# A nanobody against the sulfurtransferase subunit TusB

The surface covered by this nanobody consisted of two helical stretches of TusB and their neighboring loops. It offered a proline, a tryptophan and several aliphatic side chains, interspersed with polar groups. The target was the sulfurtransferase complex subunit TusB from Oceanospirillaceae, possibly one domain of the full protein.

Target sequence: MSNETLHILSKGPGSADLFSKCLMTLNENDHLLLIEDGVYWATKGVAEALDSIPCSVSLLKADLEARGVSNTLGNVVDDNEFVNLTANYKRSISWF

Starting nanobody: EVQLVESGGGLVQAGGSLRLSCVASGIGANLLLAAWYRQPPGNERDWVATILGELTYYADSVKGRFTVSRDNAKNTLYLQMNSLEPEDTATYYCWDLKRFIWGQGTLVTVSS

A model of the two together, with the target as the first chain:
Amino acid sequence: MSNETLHILSKGPGSADLFSKCLMTLNENDHLLLIEDGVYWATKGVAEALDSIPCSVSLLKADLEARGVSNTLGNVVDDNEFVNLTANYKRSISWF
Amino acid sequence: EVQLVESGGGLVQAGGSLRLSCVASGIGANLLLAAWYRQPPGNERDWVATILGELTYYADSVKGRFTVSRDNAKNTLYLQMNSLEPEDTATYYCWDLKRFIWGQGTLVTVSS
């Protein structure tokens, strides 16, 4: 239906309270984009512990490669797809 | 519904050890995504450690001295603190990442 909010999370496991706040804010018409250290949240254990995330989750390819993170759950997006995500949502929230 | 209760704090001499516990209770309670924070007297809460399923992460200031673990059968998160220093004095809080809840805290005082 509508693309409401793009949530961009750049902080990793050292900012657990920030991640929790972000999760509580997500709605079904939103999108969660993990960049920088935020890509560490997209592990198999995290996905299994969360019954469901109400929206799509994407991870920036460059940040995954820079950190050697594999076995992630979610959509891997490149820089062009990142730009398209920012252009296709009504608003964005940066979680830092 | 879900509640977190920390315990195990107290007064300890520098160089000593303590083990803190955080028990989760209530329907659906677990600690698969959880963290320890601490608040030194008169200061902001500082991150100590995070556990994400089987993966653990530590603040640089506690790495090698503190160990987080979880007993799933008891819904209990532990923080083993070794080689304690006066700067480790703080109220220690358990945080449930999924449910966005804190425990009430347990005070650790490390005397020199």

Every verdict on binding came from a computed assessment of the interface, and the structures too were predicted, not measured. Residues are numbered sequentially along each chain, without an antibody numbering scheme. In each round a script made one substitution in the incumbent, the best design so far.

## The CDR loops at the edges of the site

In round 1, Leu32Trp in CDR1 was predicted to weaken binding greatly. Leu32 had only grazed the target's Ala49, and the tryptophan variant could not be placed reliably on the target. The indole may have been too bulky, although so slight an original contact explained little.

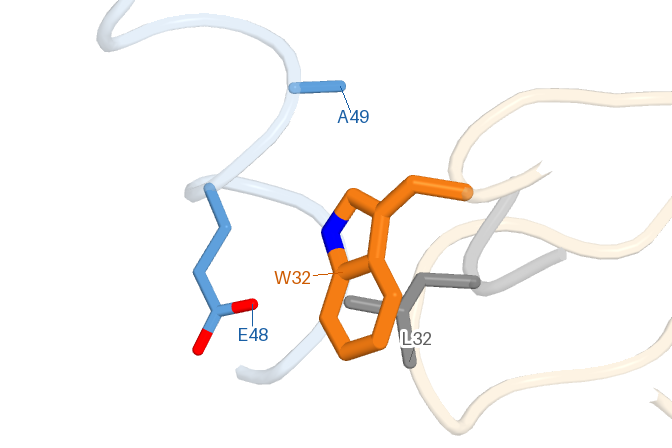
Leu32Trp beside Glu48 and Ala49, with the old side chain in gray, the new one in orange and target residues in blue. Only one of the repeated predictions is pictured each time, with dashes for its possible hydrogen bonds; a bond that most other predictions lack is treated as absent in the text.

Predicted affinity was far lower with Leu52Tyr in CDR2, in round 2. The leucine had nestled against the target's Pro13, Trp41 and Val46, whereas tyrosine gave no dependable model of the complex. That nonpolar patch probably suited a compact aliphatic group better than a long ring ending in a hydroxyl.

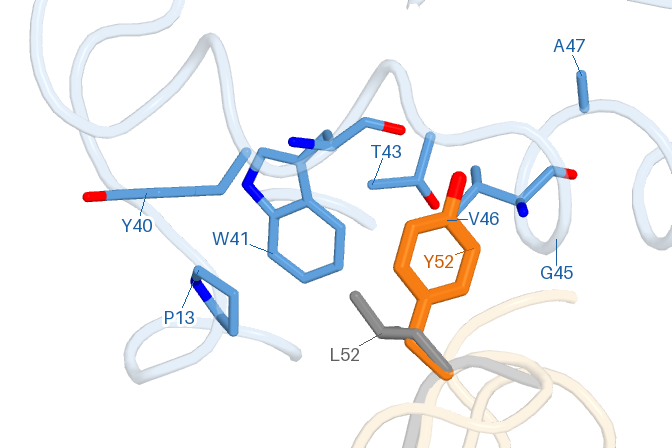
Leu52Tyr laid onto the earlier pose, with the target's Pro13, Trp41 and Val46.

Round 3 brought Phe100Val in CDR3, which was computed to be favorable. Both side chains rested on the target's Ser20 and Met24, so the contacts did not account for the gain. Perhaps the smaller valine fitted more easily against the helix. This variant became the incumbent.

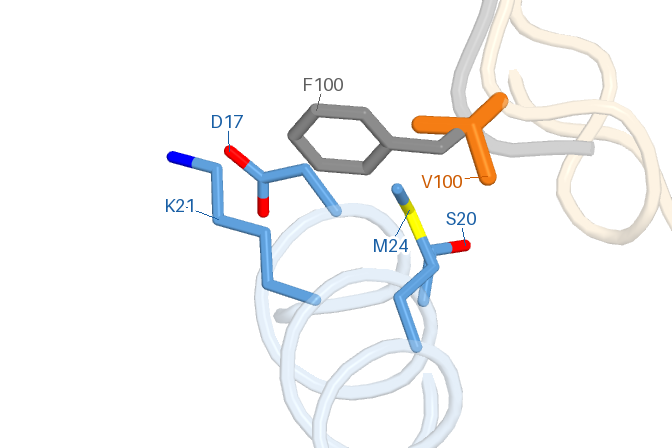
Phe100Val near the target's Ser20 and Met24.

With Leu33Ile in CDR1, round 4 gave a much lower predicted affinity. Leu33 had lain against the target's Val46, Ala49 and Leu50, and the isoleucine variant had no trustworthy pose. The contacts offered no clear reason for so large an effect from an isomer, and leucine stayed.

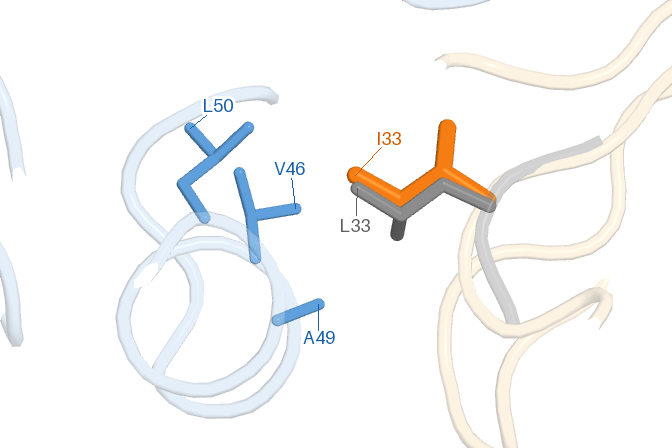
Leu33Ile superimposed on the earlier pose, facing the target's Val46, Ala49 and Leu50.

## Against the helices bearing Ser20 and Ala49

Trp95Tyr in CDR3, the substitution of round 5, was predicted to strengthen binding. In the incumbent, tryptophan had pressed against the target's Asp17 and Ser20. Tyrosine kept both contacts, added Ala16 and formed a hydrogen bond to Ser20. An aromatic ring with a polar tip seemed well matched to this partly polar surface, and Tyr95 was carried forward alongside Val100.

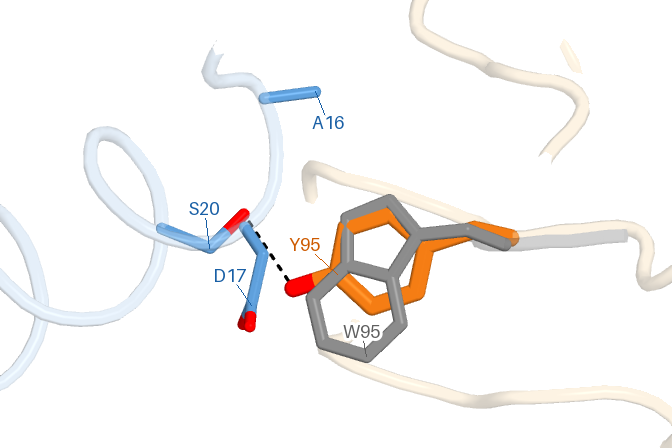
Trp95Tyr against the target's Ala16, Asp17 and Ser20.

In round 6, Tyr95Lys was computed to be strongly unfavorable. Lysine made a salt bridge with the target's Asp17 but gave up the ring's packing and the hydrogen bond to Ser20. Elsewhere, the binder's Leu33 reached Phe19 and Trp41, while its Tyr37 gained packing on Asp17 and lost a hydrogen bond to the Ala16 backbone. The charge pair apparently could not repay those losses, perhaps because charged groups are costly to strip of water.

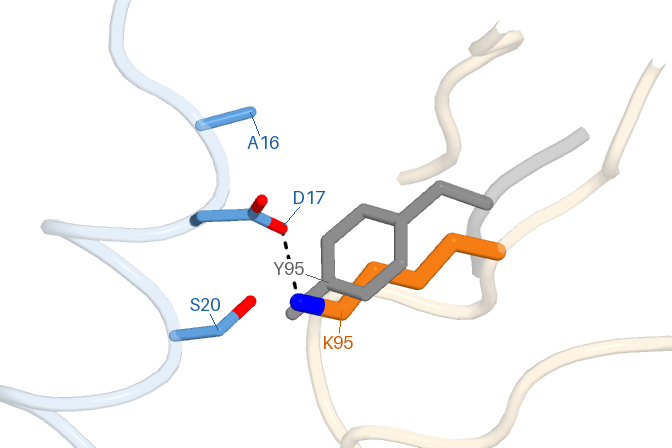
Tyr95Lys with the target's Ala16, Asp17 and Ser20.

Leu33Ala left predicted affinity about the same in round 7. Alanine lost the target's Val46 and only brushed Ala49 and Leu50. The binder's Tyr37 gained packing on Asp17, but its Trp47 and Lys98 lost hydrogen bonds to the target backbone, and its Leu55 left Thr43. The tolerance of these losses suggested that bulk at position 33 was not essential. The incumbent was retained.

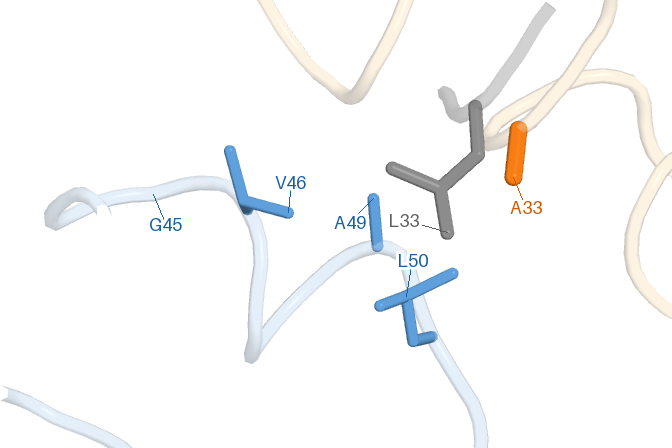
Leu33Ala opposite the target's Val46, Ala49 and Leu50.

## CDR2 between Pro13 and Val46

Round 8 tested Leu52His, and predicted affinity fell steeply. Leucine's contacts with the target's Pro13, Trp41 and Val46 gave way to a complex that could not be modelled with confidence. Histidine is smaller than tyrosine, so polarity or a flat ring shape may have mattered as well as size.

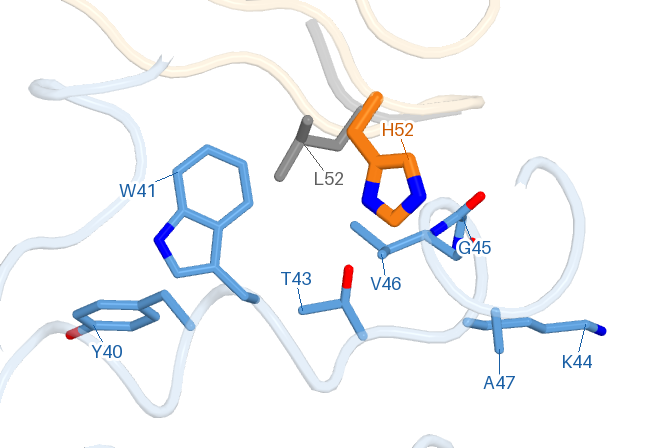
Leu52His laid onto the earlier pose, near the target's Trp41 and Val46.

Tyr57Val was predicted to weaken binding in round 9. Either residue touched the target's Pro13, so no contact partner was lost. Aromatic faces pack well on proline rings, and valine probably covered this one less fully. Tyr57 remained.

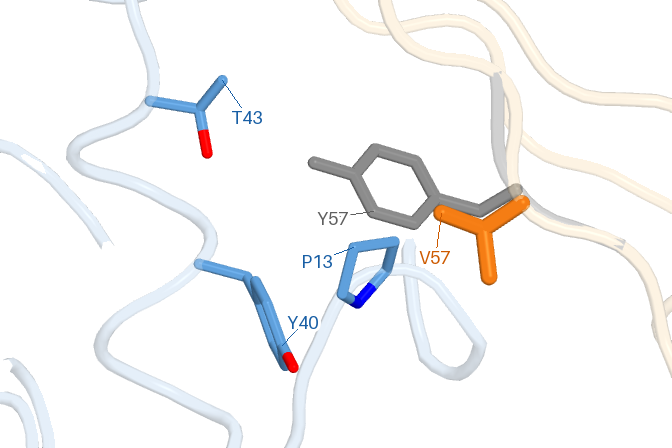
Tyr57Val beside the target's Pro13, Tyr40 and Thr43.

For Leu52Lys, in round 10, the computed effect was highly unfavorable. No credible pose replaced leucine's packing on the target's Pro13, Trp41 and Val46. Lysine is flexible and has no ring, so the feature it shared with tyrosine and histidine was a polar group, which this hydrophobic patch seemed unable to accommodate.

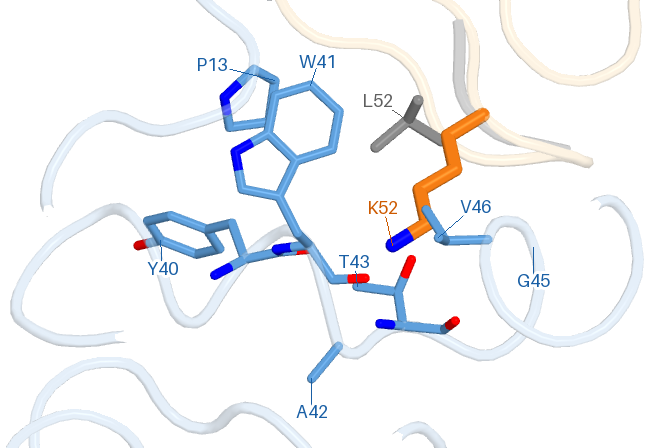
Leu52Lys superimposed on the earlier pose, among the target's Pro13, Trp41 and Val46.

Next door, Gly53Tyr lowered predicted affinity sharply in round 11. Glycine had made only glancing contact with the target's Gly45, and the variant's placement was uncertain. Tyrosine may have crowded the helix, or the loop may have needed a backbone shape that glycine adopts most easily.

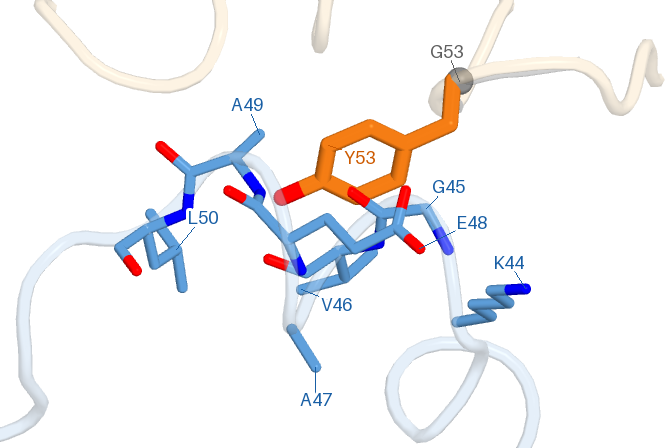
Gly53Tyr laid onto the earlier pose, alongside the target's residues Lys44 to Leu50.

## Around Trp41 and its flanks

Predicted affinity was higher after round 12, which introduced Leu97Ile in CDR3. Isoleucine preserved leucine's packing on the target's Ala16 and Trp41, along with the binder backbone's hydrogen bond to Ser20, and also reached Phe19. Branching closer to the backbone probably filled this hydrophobic spot better. Ile97 joined Tyr95 and Val100 in the incumbent.

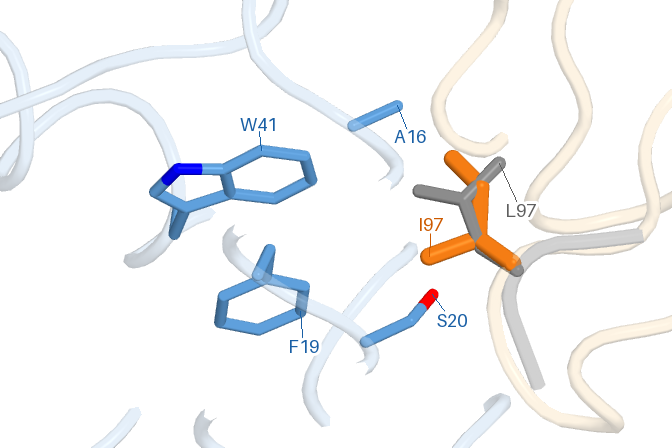
Leu97Ile among the target's Ala16, Phe19, Ser20 and Trp41.

In round 13, Tyr57Trp was computed to be roughly neutral. Tryptophan kept the contact with the target's Pro13 and extended to Tyr40, without evident benefit. Taken with the valine result, this suggested that an aromatic face mattered more than extra reach. Tyrosine was kept.

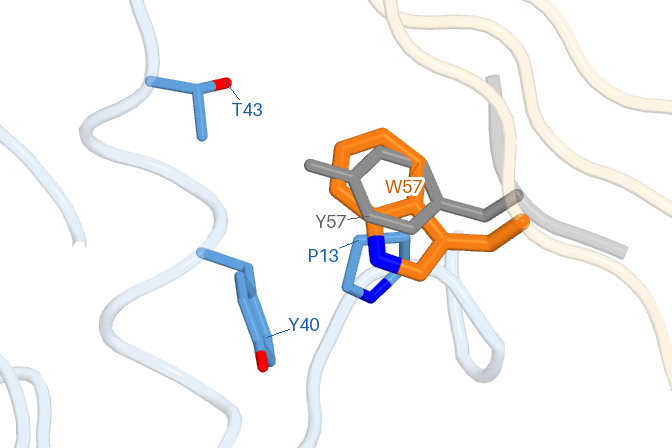
Tyr57Trp next to the target's Pro13 and Tyr40.

Ile97Gln, in round 14, was predicted to weaken binding severely. Isoleucine had sat against the target's Ala16, Phe19 and Trp41, while glutamine yielded no convincing arrangement of the two proteins. An amide among those side chains would probably have lacked hydrogen-bond partners.

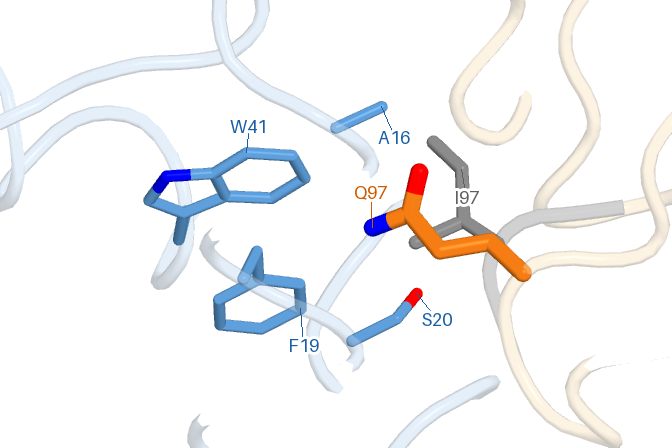
Ile97Gln with the target's Ala16, Phe19, Ser20 and Trp41.

Round 15 repeated Leu33Ile, and predicted affinity was essentially unchanged. Isoleucine touched the target's Val46 and Ala49 but lost Leu50, and it was not adopted. Since round 4 the binder had acquired Tyr95 and Ile97, which may have made the pose more tolerant, though neither could be credited alone. The earlier drop could also have reflected an unsteady prediction.

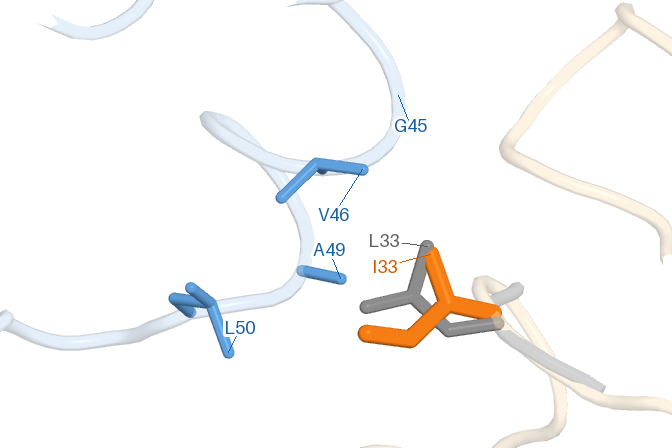
Leu33Ile facing the target's Val46, Ala49 and Leu50.

Thr50Val in CDR2 was computed to be unfavorable in round 16. Valine still packed on the target's Pro13 but could not make threonine's hydrogen bond to its backbone. The binder's Trp47 also lost its hydrogen bond and packing with Pro13, while its Tyr37 gained packing on Asp17. Because threonine and valine are similar in shape, the hydroxyl probably helped hold this region in place.

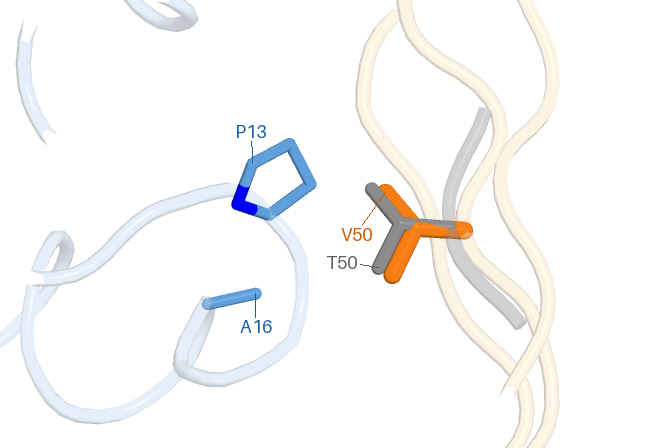
Thr50Val near the target's Pro13 and Ala16.

## The interface as a whole

The best design was the incumbent from round 12, carrying Trp95Tyr, Leu97Ile and Phe100Val. Its predicted affinity was far higher than that of the starting nanobody, and its interface was modelled with confidence.

Final nanobody: EVQLVESGGGLVQAGGSLRLSCVASGIGANLLLAAWYRQPPGNERDWVATILGELTYYADSVKGRFTVSRDNAKNTLYLQMNSLEPEDTATYYCYDIKRVIWGQGTLVTVSS

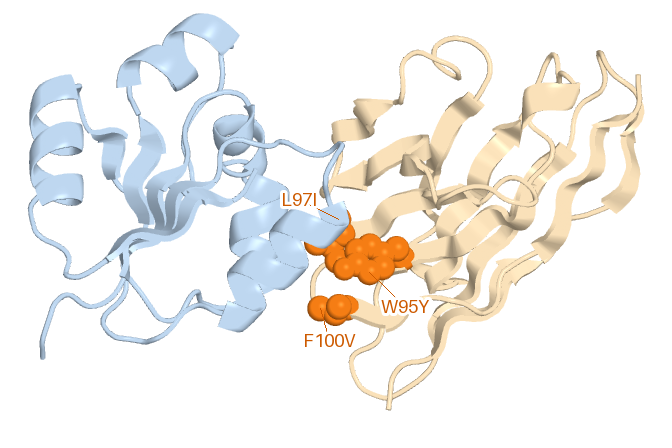
The final complex, with the target in pale blue, the binder in pale orange and the side chains that differ from the start as orange spheres.

The predictions favored aliphatic side chains on both sides of the target's Trp41: leucine at binder position 52, toward Pro13 and Val46, and isoleucine at 97, toward Ala16 and Phe19. Around the target's Pro13, they favored a hydroxyl at binder position 50 and an aromatic ring at 57. Along the helix bearing Ser20, they preferred tyrosine at 95 and a compact valine at 100.

The binder's Tyr37, Trp47 and Lys98 supplied further modelled hydrogen bonds, with Lys98 also forming a salt bridge to the target's Asp51, but none was varied. Position 33 accepted smaller or differently branched side chains in the later designs, with no gain. The predictions argued against polar or charged side chains at 52 and 97, large aromatics at 32 and 53, and trading the ring at 95 for a salt bridge.